# A helical minibinder against a Lactobacillales dUTPase

A tyrosine flanked by two nearby aspartates marks one end of a largely helical site on this dUTPase from Lactobacillales, setting an aromatic ring amid negative charge.

Target sequence: MKLTNTLHLVEHYNRLYGFDLLDAYDHCVLVLTKFALLNRVQNQEPCQVKLALADAYMACVMMADSYARCANLRPDSWDQLPSLDQAFTSLALDVSVDRDLGPAISDLVAHLWGIGEDLGYDLGQCLIERVAGLLDQEEMGYASMA

Starting binder, a 76-residue minibinder: SSWREKRRARRRRLLAEGFTDAEVDDLEAQLASIVAKHLAKHAEIFKNGGLDKATEAEVDTIVDLSKQYKAVRRKM

In silico complex, binder last:
């Protein structure tokens, strides 16, 4: 229920600001960049991890909205995931052959939920707070980061 | 919908707005070059132990390539 409402809010944000016009390579660049920034923040600025985590999750949700038939955006297990580099390699392959991106996105999301669990964050709540903040700021979001 | 279909629609829109085929080809080549560099840098980082081992300079390169990509996309 709560995550479902969050996904509708992200979908509304996408339509309002034209992010649904991004092709799969646009999304790939944004997602990879957000994960790189999250890693930097985890190592250097732990107090900013919540925001970086929400940004990476939002990037995955936005890509799933456009290019996934089914993605697990609220996993309950992350113990047997491919490594992050394997998940990114699978994403790049799936984009190149125009395959459904749901499986690769699900693996990336599970990595983010694992980080959230380790830090005591509810990733769904983090996303709600991030999207609400972006809607208050109107034009920032995704376009400025691509 | 397929990303290839979205690119074909974008090309048609740009031509209707007055871009030449050569101008569209050049913009798309710039995007492809930036994407190739972005993916190659990530592949290098992963070969060298993954994001956990990425230096600040490597992450700065990823961010800079994303900014370059955005700059080209804004022309389209």
């Amino acid at each position: 229920m709560k995550l479902t409402n969050t996904l509708h809010l992200v979908e509304h944000y996408n339509r309002l600001y034209g992010f649904d016009l991004l092709d799969a390579y646009d999304h790939c660049v944004l997602v990879l960049t957000k994960f790189a920034l999250l890693n930097r923040v985890q190592n250097q600025e732990p107090c900013q991890v919540k925001l970086a985590l929400a940004d990476a999750y939002m990037a995955c949700v936005m890509m799933a909205d456009s290019y996934a038939r089914c993605a697990n955006l609220r996993p309950d297990s992350w113990d047997q995931l491919p490594s992050l580099d394997q998940a990114f390699t699978s994403l790049a392959l799936d984009v190149s052959v125009d395959r459904d991106l749901g499986p690769a996105i699900s693996d990336l999301v599970a990595h983010l939920w694992g980080i959230g669990e380790d830090l005591g964050y509810d990733l769904g709540q983090c996303l709600i707070e991030r999207v609400a903040g972006l809607l208050d700021q109107e034009e920032m979001g995704y376009a400025s980061m691509a | 919908s397929s990303w290839r279909e979205k690119r074909r629609a974008r090309r048609r829109r740009l031509l209707a707005e007055g871009f030449t085929d050569a101008e569209v080809d050049d913009l798309e080549a710039q995007l492809a070059s930036i994407v190739a560099k972005h993916l190659a840098k990530h592949a290098e980082i992963f070969k060298n132990g993954g994001l956990d081992k990425a230096t600040e300079a490597e992450v700065d390169t990823i961010v800079d390539l994303s900014k370059q990509y955005k700059a080209v996309r804004r022309k389209m």

The structures and binding outcomes described here are all computed, not measured.

The tyrosine is the target's Y25, between D23 and D26. The binder's first helix lies beside it, while the second runs from Y25 toward the target's D85 and F88. A loop then leads into the third helix, which covers the target's T33, A36, L37 and R40. Each design is made from the best so far, the incumbent, and compared with it.

## Design 1: I45→V

I45→V leaves predicted binding about the same. This second-helix position makes no steady target contact with either side chain, so removing one carbon has little interface to disturb. The starting design remains the incumbent.

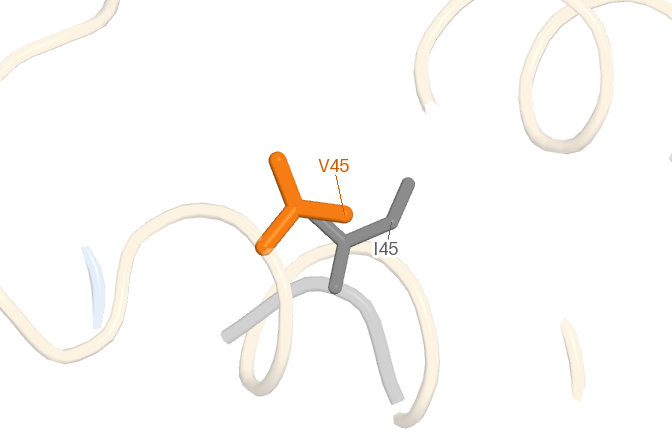
I45→V has no target residue close enough to draw; close-ups show old side chains in gray, new ones in orange and target residues in blue. Dashes in these pictures mark polar contacts in a single prediction; a bond that most other predictions lack is treated as absent in the text.

## Design 2: W3→R

With W3→R, the ranking hardly moves. In the first helix, tryptophan lies against the target's D23, A24, Y25, Y67 and D98 and hydrogen-bonds to the V95 backbone. Arginine keeps only D23 and Y25, though its charge may offer compensation in these acidic surroundings. W3 stays.

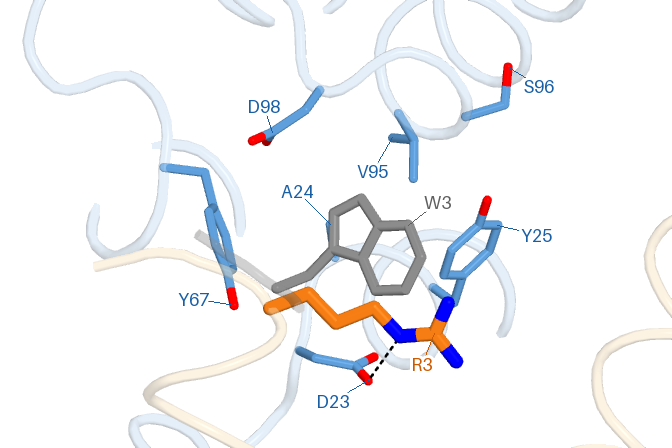
W3→R among the target's D23, A24, Y25, Y67, V95 and D98.

## Design 3: V59→W

V59→W is predicted to weaken binding. The third-helix valine fits against the target's A36 and R40, whereas the tryptophan design cannot be placed reliably. An indole is probably too bulky where the helices approach so closely, and valine is retained.

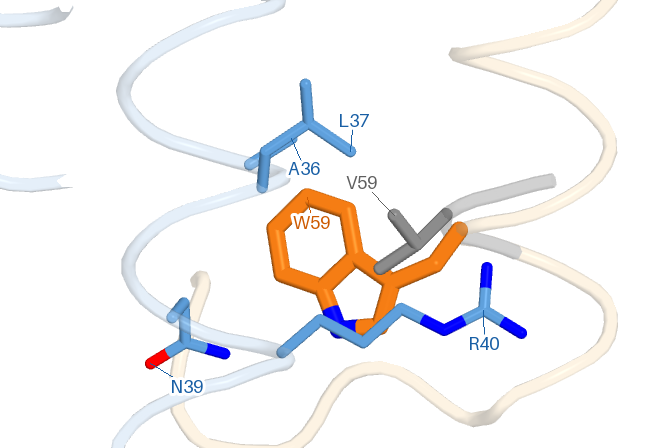
V59→W beside the target's A36, L37, N39 and R40.

## Design 4: I45→V and F46→A

Together, I45→V and F46→A bring a large predicted gain. Both lie in the second helix, where position 45 still makes no steady contact. F46 rests on the target's D85 and F88, and alanine reaches only D85. The binder's I62 also moves from target T33 to A36.

Since I45→V alone was neutral, F46→A appears responsible, perhaps by relieving crowding beside the aspartate. Both edits enter the incumbent.

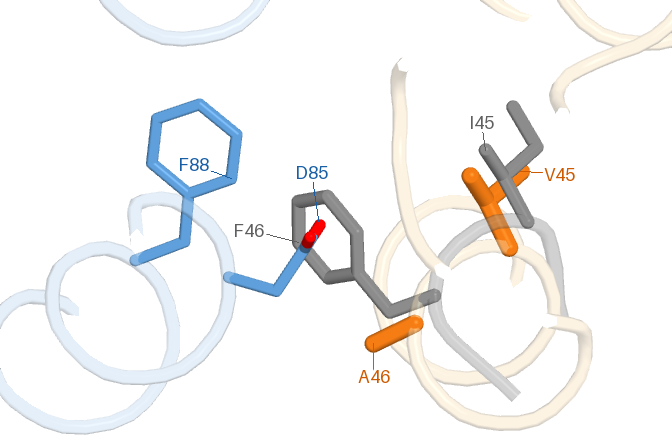
I45→V and F46→A with the target's D85 and F88.

## Design 5: V35→D

The calculation strongly disfavors V35→D. Valine in the second helix presses against the target's Y25, and with aspartate no dependable binding arrangement emerges. A likely reason is that a carboxylate replaces a nonpolar contact and approaches the target's acidic D26. The edit is dropped.

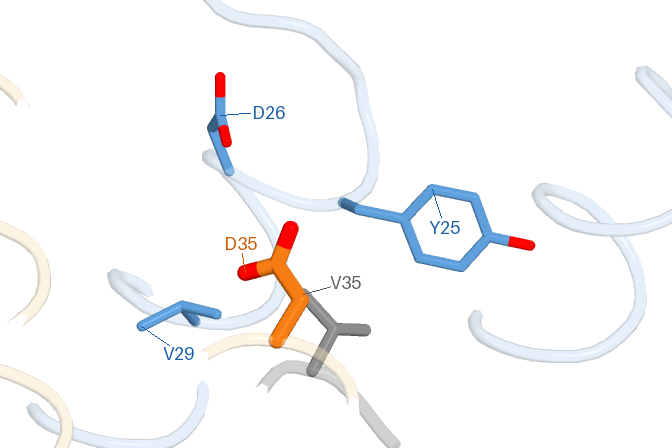
V35→D near the target's Y25, D26 and V29.

## Design 6: H38→E and D52→L

The design with H38→E and D52→L ranks far worse. In the second helix, H38 contacts the target's V29 and L32 and hydrogen-bonds to T33, while glutamate holds no steady contact. Loop position 52 goes from grazing target N39 to lying against L32.

The binder shifts, and its E56 loses hydrogen bonds to the target's R40 and Q44. Charge beside a nonpolar patch may be costly, but the edits cannot be separated, and neither is kept.

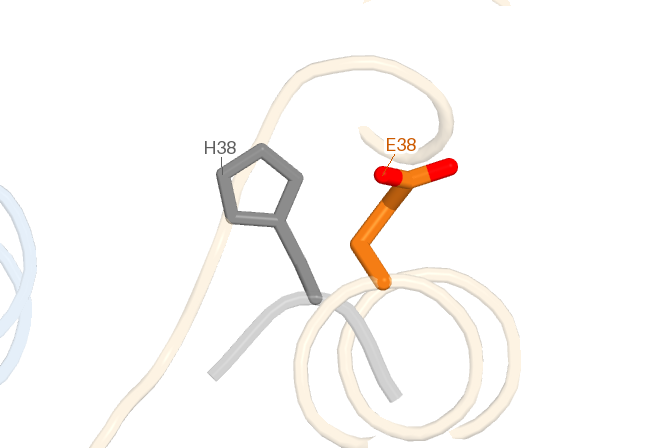
H38→E, with the old binder laid onto the new pose and no target residue close enough to draw.

## Design 7: H38→V

H38→V is predicted to improve binding. Valine gives up the histidine's hydrogen bond to target T33 and only brushes L32. Elsewhere, the binder's I62 gains contact with L32, and W3 with target V95. A smaller, uncharged side chain may let its neighbors settle more closely. This design becomes the incumbent.

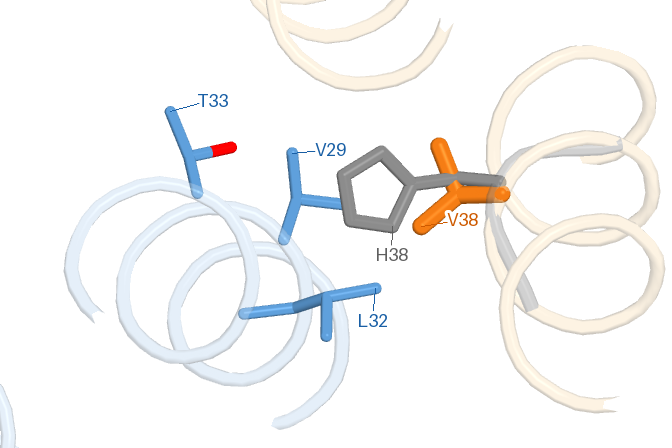
H38→V beside the target's V29, L32 and T33.

## Design 8: D60→N

D60→N produces no clear predicted change. The third-helix aspartate forms a salt bridge with the target's R40, and asparagine substitutes a hydrogen bond. A neutral acceptor seems sufficient here, but the incumbent keeps D60.

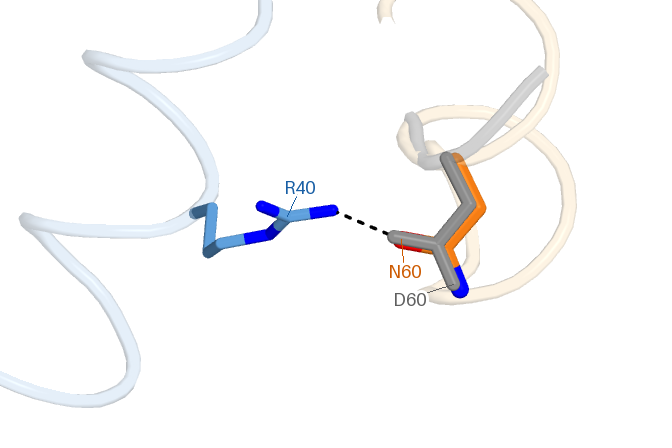
D60→N facing the target's R40.

## Design 9: R74→M

The calculation is indifferent to R74→M. Near the end of the third helix, neither residue steadily touches the target, which probably explains why the charge matters so little. R74 remains.

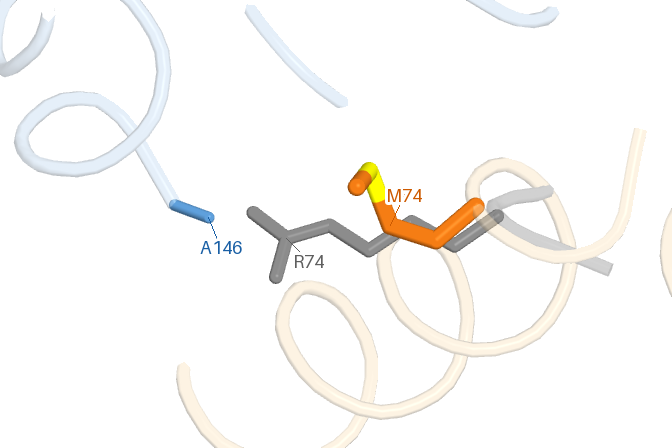
R74→M near the target's A146.

## Design 10: L39→D and L51→F

Combining L39→D and L51→F gives a predicted loss. The second-helix L39 grazes the target's A92, and aspartate loses even that. In the loop, L51 contacts the target's A36 and L84, with backbone hydrogen bonds to N39 and D85. Phenylalanine adds L32 and F88 but loses the D85 bond.

The new charge, the larger ring or both could be responsible, so the incumbent keeps both leucines.

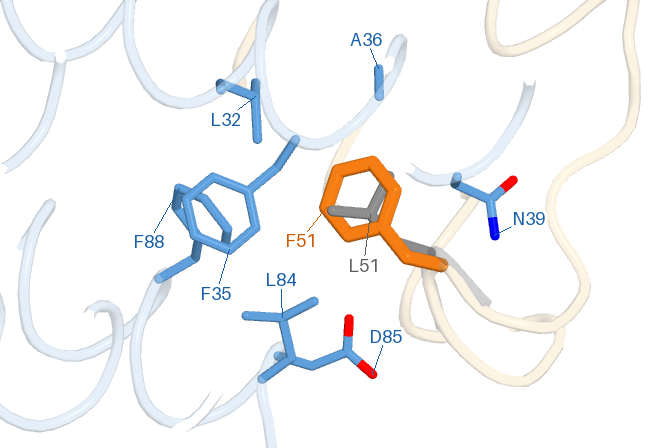
L51→F among the target's L32, A36, N39, L84, D85 and F88.

## Design 11: A54→Q

A54→Q is predicted to impair binding severely. The loop alanine only skims the target's N39, while glutamine hydrogen-bonds to it and reaches A36. However, the binder's H42 loses its contact and hydrogen bond with target D85. The longer side chain may gain local contacts at the expense of the wider fit. Alanine stays.

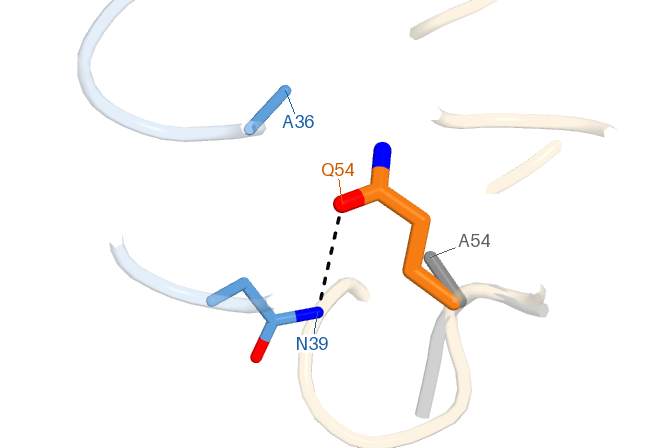
A54→Q beside the target's A36 and N39.

## Design 12: Y69→A

The calculation favors Y69→A. The third-helix tyrosine hydrogen-bonds to the target's D26 and lies against D26 and V29, whereas alanine makes no steady contact. In exchange, the binder's V38, L39 and I62 gain contacts with the target's V29, Y25 and T33, respectively. Removing the ring plausibly lets both helices seat better. The edit joins the incumbent.

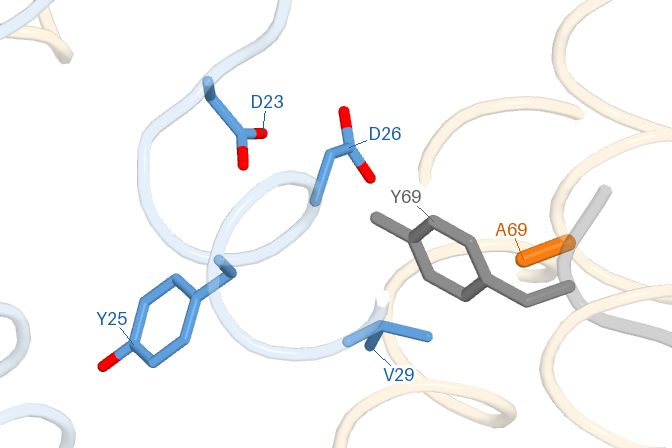
Y69→A near the target's D23, Y25, D26 and V29.

## Design 13: K6→E and L51→N

A large predicted loss follows K6→E and L51→N. In the first helix, K6 donates hydrogen bonds to the target backbone at D20 and S66. Glutamate cannot, and keeps only the contact with Y67. In the loop, asparagine loses leucine's hold on the target's F35, A36 and L84, along with the backbone bonds.

The binder shifts and breaks the hydrogen bond from its H42 to target D85. Either edit could explain the result, and both are discarded.

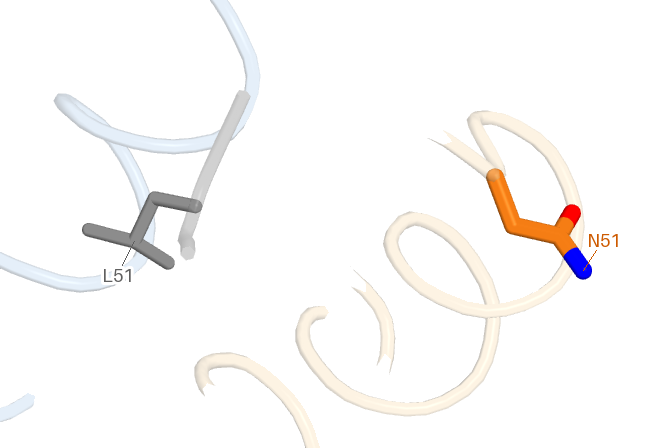
L51→N, with the old binder laid onto the new pose and no target residue close enough to draw.

## Design 14: D60→T

D60→T ranks level with the incumbent. Like asparagine, threonine replaces the salt bridge to target R40 with a hydrogen bond, although the backbone bond from binder E56 to R40 also disappears. Polarity again seems enough, and D60 is retained.

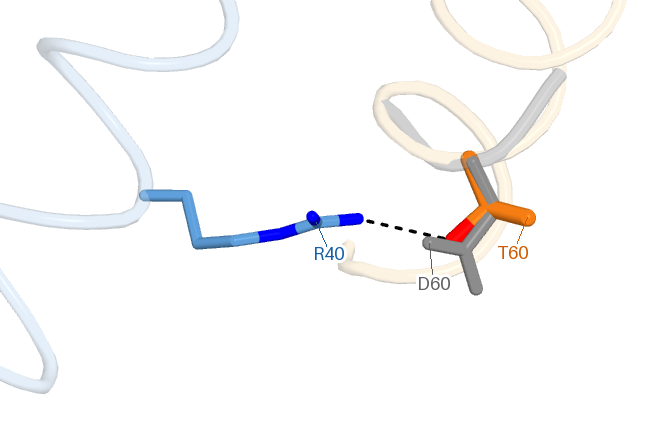
D60→T facing the target's R40.

## Design 15: H42→K

H42→K is predicted to weaken binding greatly. The second-helix histidine nestles against the target's L32, D85 and F88 and hydrogen-bonds to D85. With lysine, the modelled placement becomes uncertain. Although lysine could pair with an aspartate, it probably cannot reproduce a flat ring's fit between nonpolar neighbors. H42 stays.

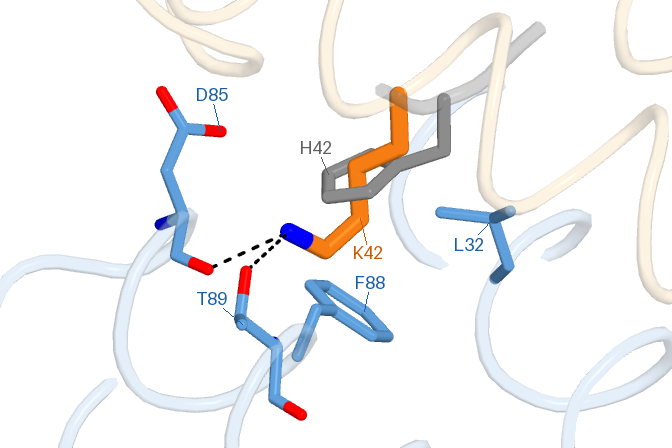
H42→K among the target's L32, D85, F88 and T89.

## Design 16: W3→M and V38→F

W3→M with V38→F leaves the ranking essentially unchanged. In the first helix, methionine keeps the target's A24, Y67 and V95 but trades D23 and Y25 for D98 and L101. In the second, phenylalanine adds target L32 to valine's contact with V29, while the binder's I62 loses L32 and T33. Gains and losses may cancel, and neither edit is adopted.

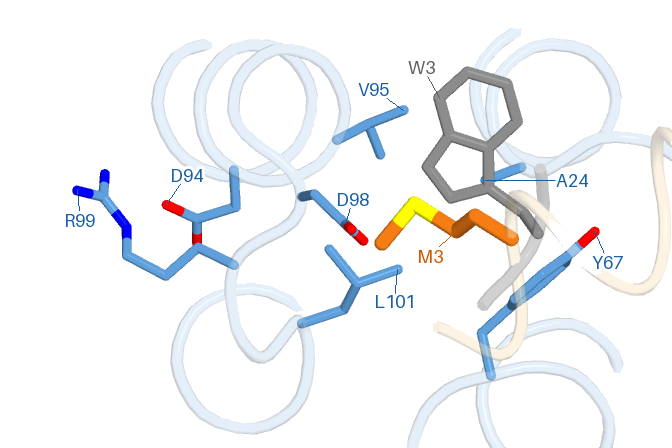
W3→M among the target's A24, Y67, V95, D98 and L101.

## Design 17: K70→M

K70→M ranks worse. The third-helix lysine rests against the target's A146, while methionine only brushes A146 and F19. The looser contact or the lost charge near the end of the target chain may matter, though the contacts do not settle the cause. Lysine is kept.

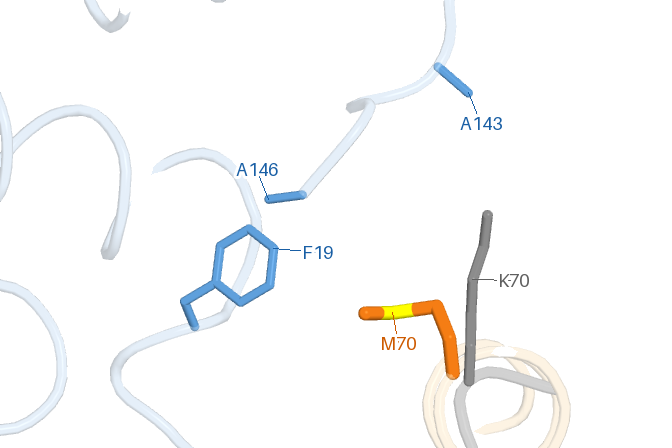
K70→M near the target's F19, A143 and A146.

## What this target wants from a binder

The best design is design 12, which carries H38→V, I45→V, F46→A and Y69→A and ranks far better than the start.

Its sequence: SSWREKRRARRRRLLAEGFTDAEVDDLEAQLASIVAKVLAKHAEVAKNGGLDKATEAEVDTIVDLSKQAKAVRRKM

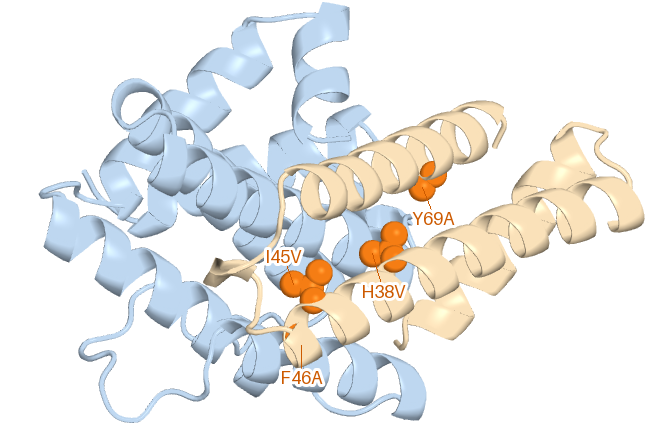
The final complex, with the target in pale blue, the binder in pale orange and side chains that differ from the start as orange spheres.

The predictions favor a close, mostly nonpolar center. Binder V35 and L39 meet the target's Y25, V59 and I62 cover A36, and L51 anchors the loop against F35, A36 and L84. Histidine at binder position 42 supplies both a ring against target F88 and a hydrogen bond to D85. Alanine is preferred to an aromatic ring at binder positions 46 and 69, and valine to histidine at 38.

Around this center, the binder's R4, R7 and R10 pair with the target's D98, D23 and D26, although these arginines were never varied. Binder K6 hydrogen-bonds to the target backbone, and lysine is preferred to methionine at 70. Position 60 accepts acidic or neutral polar partners for target R40, while positions 3, 45 and 74 tolerate the replacements tried.

The calculations argue against extra bulk at binder positions 54 and 59, aspartate at 35 and lysine at 42. On this surface, they repeatedly favor smaller side chains that appear to let the whole interface settle, even at the cost of a local contact.